# Fitting a minibinder to a glutamine amidotransferase domain

Let's begin with a phenylalanine. It sits on a helix of our target, a glutamine amidotransferase type-2 domain-containing protein from Pseudomonadota, and two helices of a 78-residue minibinder meet over it.

Here is the target: MCELFAMSARHPTTVSLSLEEFSRHGGLTGPHKDGWGIGWYEENDIRLVKERYPSASSACARFIQANPFSSSLVISHIRKATLGPVASRNCQPFVRELGGVWHCFAHNGDLPGIARDPRFRAEGFRPVGETDSEQAFCALMDALRPLWSSGPAPSLDKRTAVVSRFGAALRELGPANFLYCDGDALFAHADRRHQSDGSIRAPGMWRLARRCPAGGALAAEGLRIASDGGEQEVVLVASVPLTAEAWAPLAEGELLVARQGCVQDEPGPTSGPI

And here is the starting binder: GKAMTYDELRAYVLNAGPSDAEKVVDALDAWQKDAAAKAGGDEDELAEIKDKAMDLFELMMFLRNFYLDAEDRRRRRR

Predicted complex (target, then binder):
């Protein structure tokens, strides 16, 4: 079982993450025993730090918590510790270049049969590692590639339609909880997940949209977001609620799209496969 | 003890092994504390100190993953 987190904000904001508290909220053993990765955008770059199998005490996770970073767009992934060898190429989030921007992706769940399914055969982008999640991301990148080859960045509606069809097809293979960013928009596709009672059901993710007055902050166990000045808008998405605030569950198969800290209009469904 | 200069800290990071993460983080924290005390409240200097520390942290994370991947390749060849 994995934990997902993302943020979209109107303006860059200071973010402090306690990966240890995120692990506890998700029922994991903590980041000092679980692999983790954080991607955050800074202008045209994405910064990416990963610890594929931390020691018993993760000084790296403590550094990140004690040294907040500034960004308007963040994706984080925590993976349950495994007994086998773990390679950096298999740690999430994954990144790829398309259309001159960095695209970032993280997924929770198993996707049996994805490598044999022609809907997810990736021709222009190929996995480097061995995970189902990277295969899914490469297939998404291939599906998006025609939109990004014809000049300026594609419209949000066209991007959303592709991501929506991709999510619908992915759900036919297995639980499809994923986060995707193209440097502008955050896409969060929610599905069923393994719940603490052993059942497999929604919600797989939760959202919180919030307006912060100038100088305000959002703080809870494992998360602190502080405005650097003016009025701020943020959208948070996480595998489980991270604060006592009124987080809303996402429905099975729901796609949330956020830009600049605001949830966008609901995209229309698509009727076709990818 | 005494904090390293920035040049000494960078060299220390470049020569650290994959098991040295705690020592590197401790050195980054000590350097930041000493540099911040010398900045005397200068906001531009304080911001630069934070940026420099994050840069070296990312370098350490990259090198650590590189070395761990190399160790894994050697184990697989056996």
């Amino acid at each position: 079982m994995c934990e997902l987190f993302a943020m979209s904000a109107r303006h860059p904001t200071t973010v402090s993450l306690s990966l240890e508290e995120f692990s506890r909220h998700g029922g994991l053993t903590g980041p000092h025993k679980d692999g983790w990765g954080i991607g955050w955008y800074e202008e045209n770059d994405i910064r990416l730090v990963k610890e594929r199998y931390p020691s018993a005490s993760s000084a790296c996770a403590r550094f990140i918590q004690a040294n907040p970073f500034s960004s308007s767009l963040v994706i984080s992934h925590i993976r349950k510790a495994t007994l086998g060898p773990v390679a950096s190429r298999n740690c999430q989030p994954f990144v790829r270049e398309l259309g001159g921007v960095w695209h970032c992706f993280a997924h929770n769940g198993d996707l049996p049969g994805i490598a044999r399914d022609p809907r997810f055969r990736a021709e222009g982008f190929r996995p480097v590692g061995e995970t189902d999640s990277e295969q899914a991301f490469c297939a998404l990148m291939d599906a998006l590639r025609p939109l990004w080859s014809s000049g300026p960045a594609p419209s949000l509606d066209k991007r959303t339609a592709v991501v929506s069809r991709f999510g619908a097809a992915l759900r036919e293979l297995g639980p499809a909880n994923f986060l995707y960013c193209d440097g502008d928009a955050l896409f969060a596709h929610a599905d069923r997940r393994h719940q603490s009672d052993g059942s497999i059901r929604a919600p797989g993710m939760w959202r919180l949209a919030r307006r912060c007055p100038a100088g305000g902050a959002l703080a809870a166990e494992g998360l602190r977001i502080a405005s650097d000045g003016g009025e701020q808008e943020v959208v948070l998405v996480a595998s489980v609620p991270l604060t006592a605030e009124a987080w809303a569950p996402l429905a099975e198969g729901e796609l949330l799209v956020a830009r600049q800290g605001c949830v966008q209009d609901e995209p229309g469904p698509t009727s076709g496969p990818i | 003890g005494k904090a390293m200069t920035y040049d000494e800290l960078r060299a220390y990071v470049l020569n650290a092994g994959p098991s040295d993460a705690e020592k590197v983080v401790d050195a980054l924290d000590a350097w930041q504390k000493d540099a911040a005390a010398k900045a005397g409240g200068d906001e531009d200097e304080l911001a630069e100190i934070k940026d420099k520390a994050m840069d070296l942290f990312e370098l350490m994370m990259f090198l650590r993953n590189f070395y761990l991947d190399a160790e894994d390749r050697r184990r697989r060849r056996r």

That residue is target F63, in a hydrophobic patch with W40, C60 and I64. Nearby strands carry R47 and E51, and beyond them lie R52, Y53, S88 and R89. Every structure and effect we discuss comes from computer prediction, with nothing measured. Mutations are always in the binder, and the starting design is our first lead.

## Round 1: M61E and D72P

In binder helix 3, M61 rests against target W36, E51 and C60, while D72 only grazes R52.

Predicted binding is far weaker, and we keep the current lead. No reliable pose emerges. Glutamate may bring unwelcome charge beside E51, and proline may disrupt the helix.

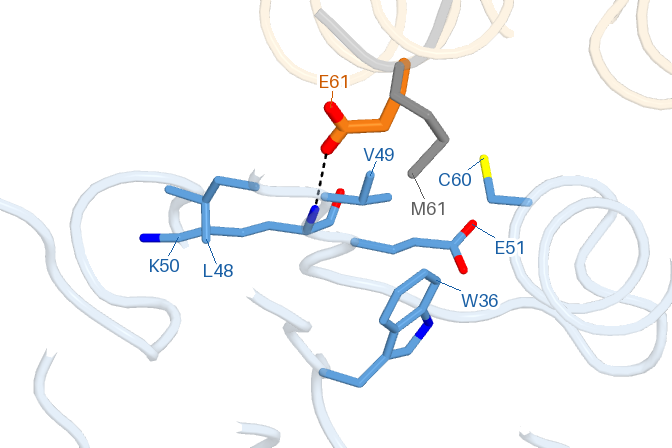
M61E near target W36, E51 and C60, with the old side chain gray, the new one orange and target residues blue. Only one of the repeated predictions is pictured each time, with dashes for its possible hydrogen bonds; the description keeps to bonds found in a majority of the models.

## Round 2: F57R and R64F

Binder F57 lies against target C60, F63 and I64, and binder R64 forms a salt bridge with E51.

The variant ranks far worse, with no trustworthy placement. The likely trouble is that we put charge into a hydrophobic patch while removing an ion pair.

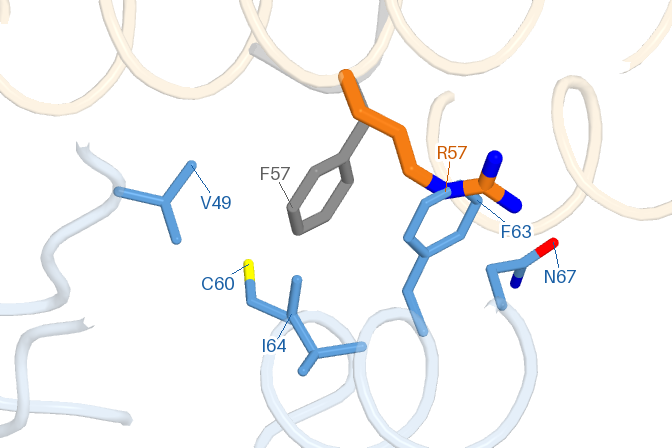
F57R, laid onto the earlier pose, near target C60, F63 and I64.

## Round 3: A21G, M61L and N65Q

A21, in helix 2, brushes target A59 and C60. M61 contacts W36, E51 and C60, and N65 hydrogen-bonds to the target's K50 backbone.

This design is predicted to bind far more weakly, and its pose is uncertain. Glycine could loosen the helix, or branched leucine and longer glutamine could fit poorly.

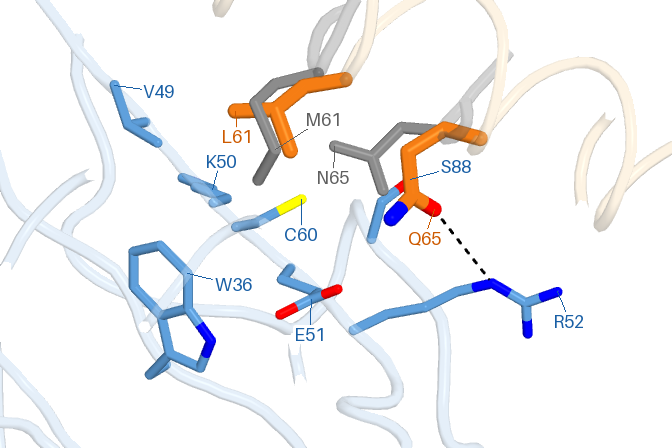
M61L and N65Q near target W36, K50, E51 and C60.

## Round 4: D29N and L68E

D29 skims target F63 and N67. L68 makes a backbone hydrogen bond to target R52.

Predicted binding is essentially unchanged, so the current lead stays. N29 remains peripheral, while E68 lies against target R52 and Y53, forming a salt bridge with the arginine and a hydrogen bond with the tyrosine. But binder D69 loses its own bridge to R52, which may cancel the gain.

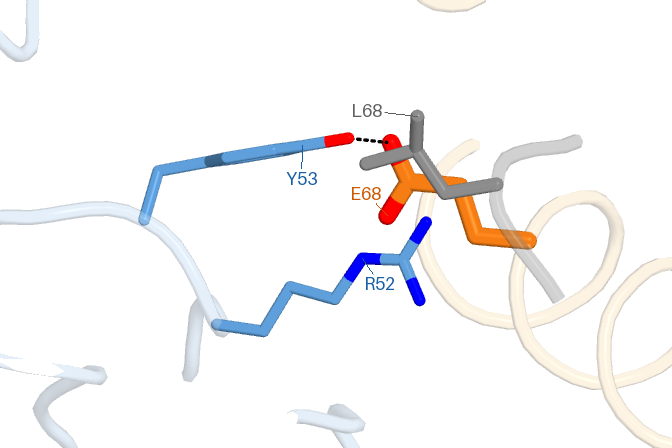
L68E beside target R52 and Y53.

## Round 5: A21G, D29E and L68F

A21 and D29 sit at the fringe of the interface, and L68 reaches target R52 through its backbone bond.

Together these mutations are expected to reduce affinity greatly. We have no dependable pose to read, though glycine's flexibility and phenylalanine's bulk are both plausible causes.

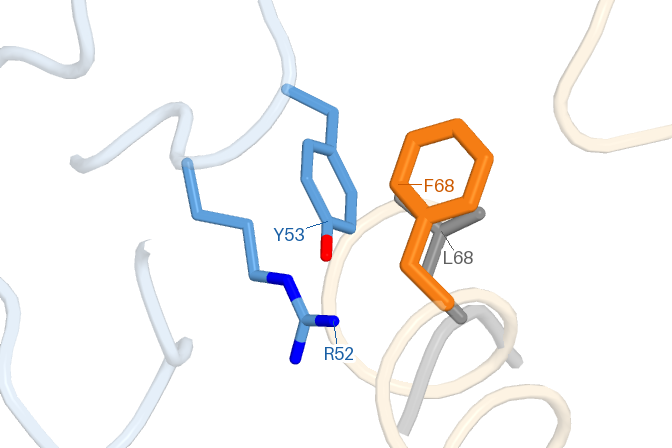
L68F beside target R52 and Y53.

## Round 6: F57V and R64K

Again we change the ring on target C60, F63 and I64, along with the arginine paired with E51.

The design is predicted to bind much worse, and the model cannot place it confidently. Valine probably leaves the patch underfilled, and lysine, though positive, may not reproduce arginine's reach.

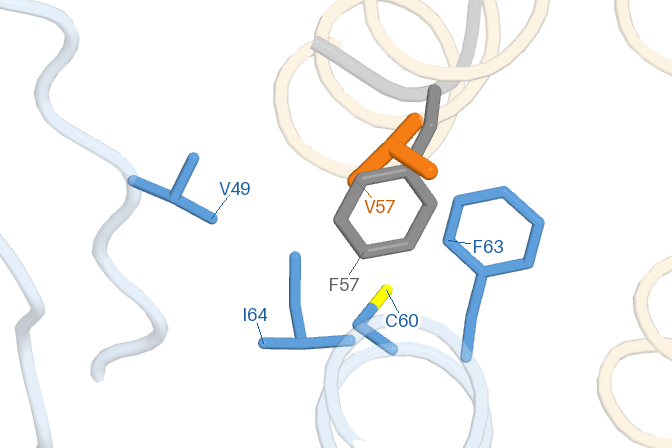
F57V near target V49, C60, F63 and I64.

## Round 7: E22A, L68I and D69F

E22 lightly touches target A59 and R62, and L68 has its backbone bond to R52. D69 forms a salt bridge with R52 and hydrogen-bonds to S88.

Predicted binding is weaker, and the pose is unresolved. Phenylalanine cannot supply aspartate's polar bonds, which may explain part of the drop.

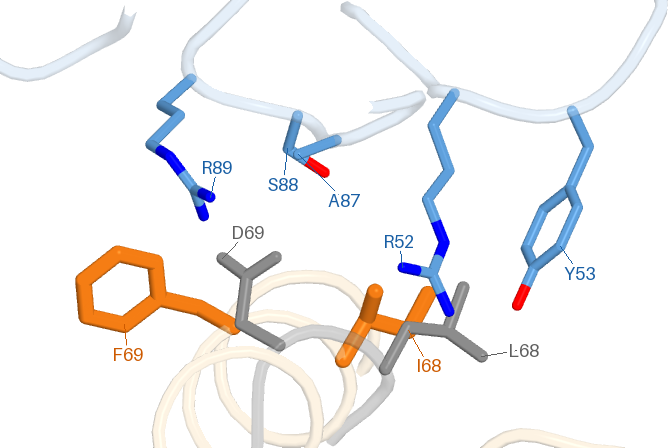
D69F and L68I near target R52, Y53, S88 and R89.

## Round 8: F57M, D69Q and D72E

F57 covers the patch around target F63, D69 engages R52 and S88, and D72 sits just within reach of R52.

This one ranks far worse, without a credible pose. Losing the ring at 57 or the charge at 69 could be responsible.

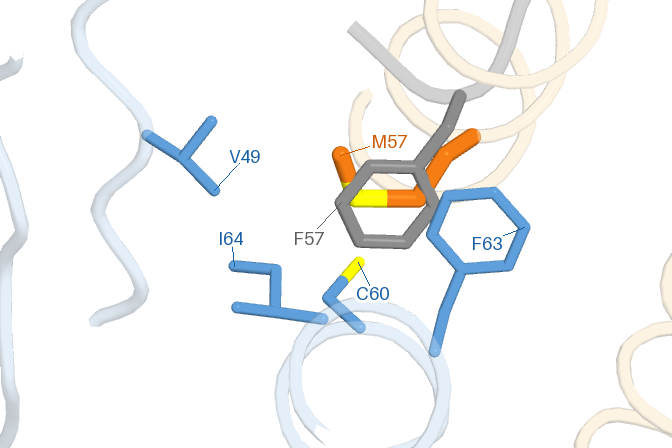
F57M near target V49, C60, F63 and I64.

## Round 9: E58F, R64M and N65D

E58 pairs with target R47, R64 pairs with E51, and N65 bonds to the K50 backbone.

The variant is predicted to bind more weakly and is set aside. F58 finds hydrophobic contact with target W40, R47 and V49, but M64 has no lasting partner and D65 merely brushes S88. Binder M54 also leaves W40, and M61 leaves W36 and E51. These losses probably outweigh the new packing.

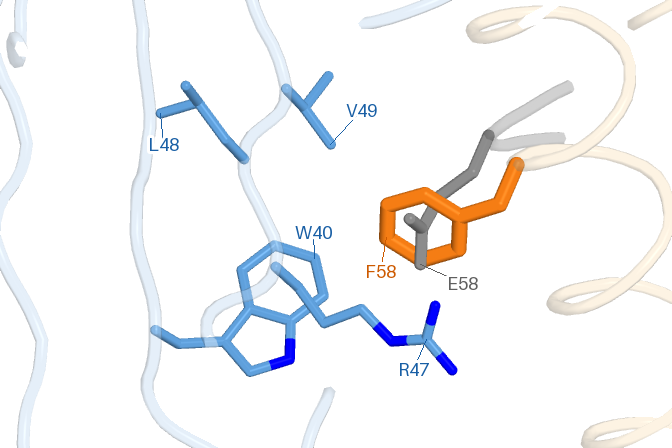
E58F near target W40, R47 and V49.

## Round 10: E58V, L68E and D69E

In the current lead, still our starting design, E58 pairs with target R47, L68 bonds to R52 through its backbone, and D69 engages R52 and S88.

Predicted binding is far stronger, and we carry all three mutations forward. V58 nestles against target W40 and R47. E68 engages R52 and Y53 as in round 4, while the longer E69 reaches R89 for a salt bridge. Each acid now has its own arginine, which may explain the different outcome, although valine's packing could matter as well.

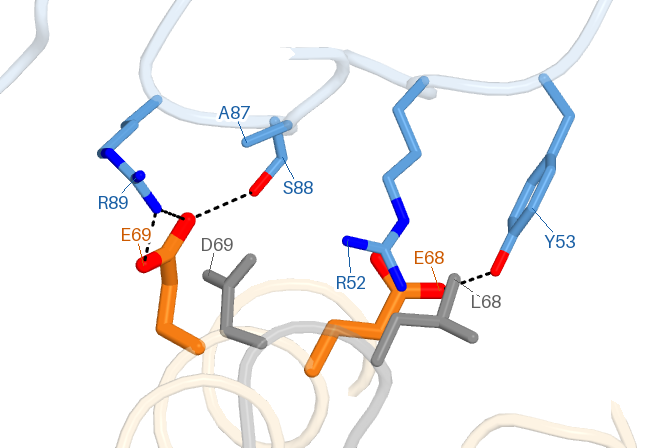
D69E and L68E near target R52, Y53, S88 and R89.

## Round 11: L28I, E69Q and D72Y

In our new lead, L28 rests on target F63, E69 pairs with R89, and D72 forms a salt bridge with R52.

These mutations are expected to reduce affinity sharply, so we drop them. I28 still contacts F63, but Q69 has no steady partner and Y72 hardly reaches R89. The bonds from binder N65 to K50 and E68 to Y53 also disappear. Removing acids that face arginines is the likeliest cause.

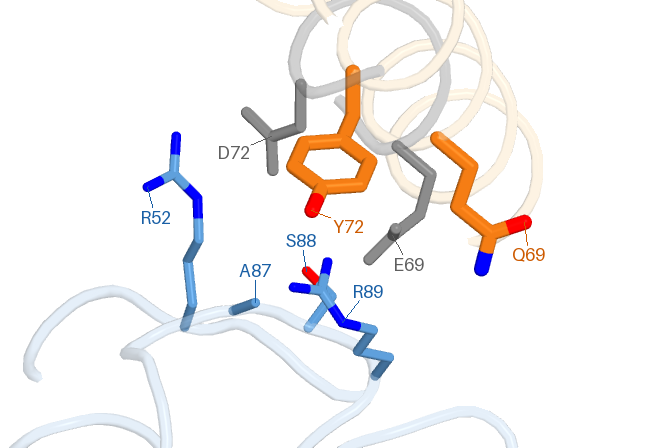
D72Y and E69Q near target R52, S88 and R89.

## Round 12: L28I and D55P

L28 lies on target F63, and D55, in helix 3, forms a salt bridge with R47.

The design ranks far worse than the current lead, and its placement is unclear. Proline removes the charge and probably distorts the helix, though L28I may contribute.

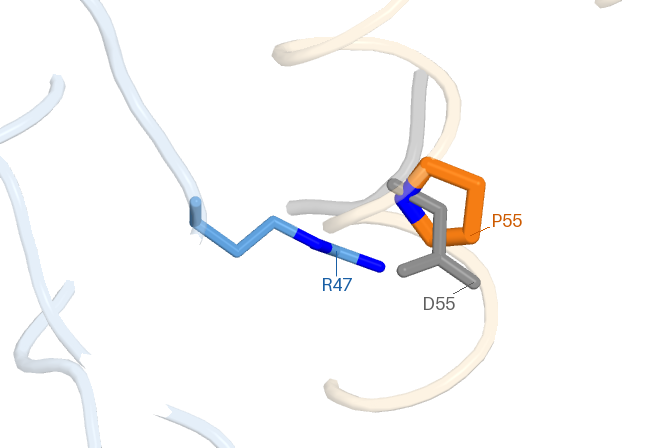
D55P, laid onto the earlier pose, beside target R47.

## Round 13: M60Y and F66E

Binder M60 just grazes target C60, and F66 has no consistent target contact.

This variant is predicted to bind more tightly and becomes the current lead. Neither new side chain holds steady contact with the target. Binder E69 gains a hydrogen bond to the R89 backbone, but the contacts do not really explain the improvement.

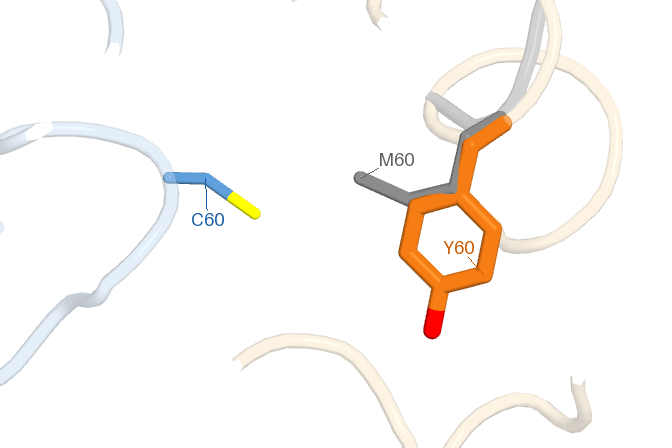
M60Y near target C60.

## Round 14: F57Y and R64Q

F57 now contacts target V49, C60, F63 and I64. R64 lies against Y53 and pairs with E51.

Predicted binding is weaker, and the current lead stands. Y57 keeps the packing and adds a hydrogen bond to the C60 backbone. Q64, however, loses steady contact, and binder E68 comes away from Y53. That points toward the missing arginine, without clearing tyrosine.

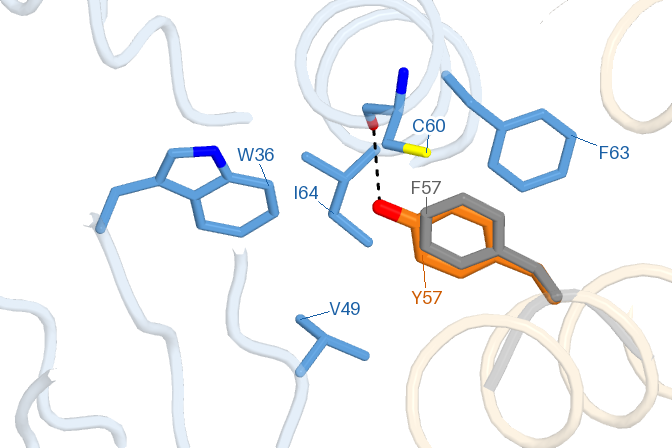
F57Y near target V49, C60, F63 and I64.

## What this target wants

The best design comes from round 13 and carries E58V, M60Y, F66E, L68E and D69E. It ranks far better than the start, with a confidently predicted interface.

Its sequence is: GKAMTYDELRAYVLNAGPSDAEKVVDALDAWQKDAAAKAGGDEDELAEIKDKAMDLFVLYMFLRNEYEEAEDRRRRRR

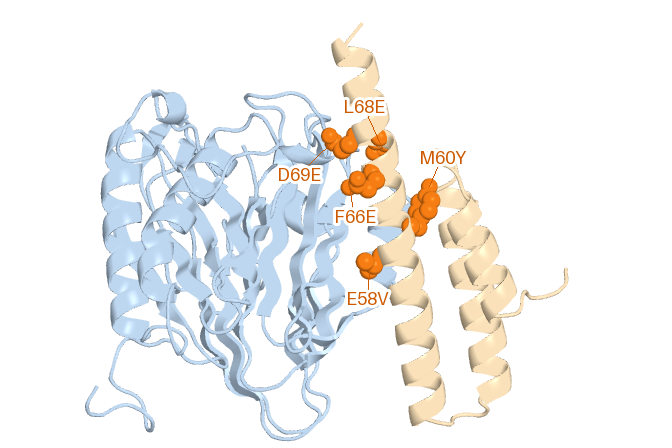
The final complex, with the target pale blue, the binder pale orange and side chains that differ from the start as orange spheres.

Because mutations always came in groups, our lessons about single positions are inferences. The predictions favor a hydrophobic center, with binder V25, L28, M54 and F57 around target F63, V58 against W40, and M61 against W36 and V49.

Along helix 3, they favor complementary polar groups: D55 for target R47, R64 for E51, and N65 for the K50 backbone. Above all, they favor acids at binder 68, 69 and 72, facing target R52 and R89. Y60 and E66 are favored as a pair, for unclear reasons.

What should we avoid? Every variant that replaced binder F57, M61, R64 or N65 ranked worse. So did every one that removed the charge at 69, put glycine at 21 or placed proline in helix 3.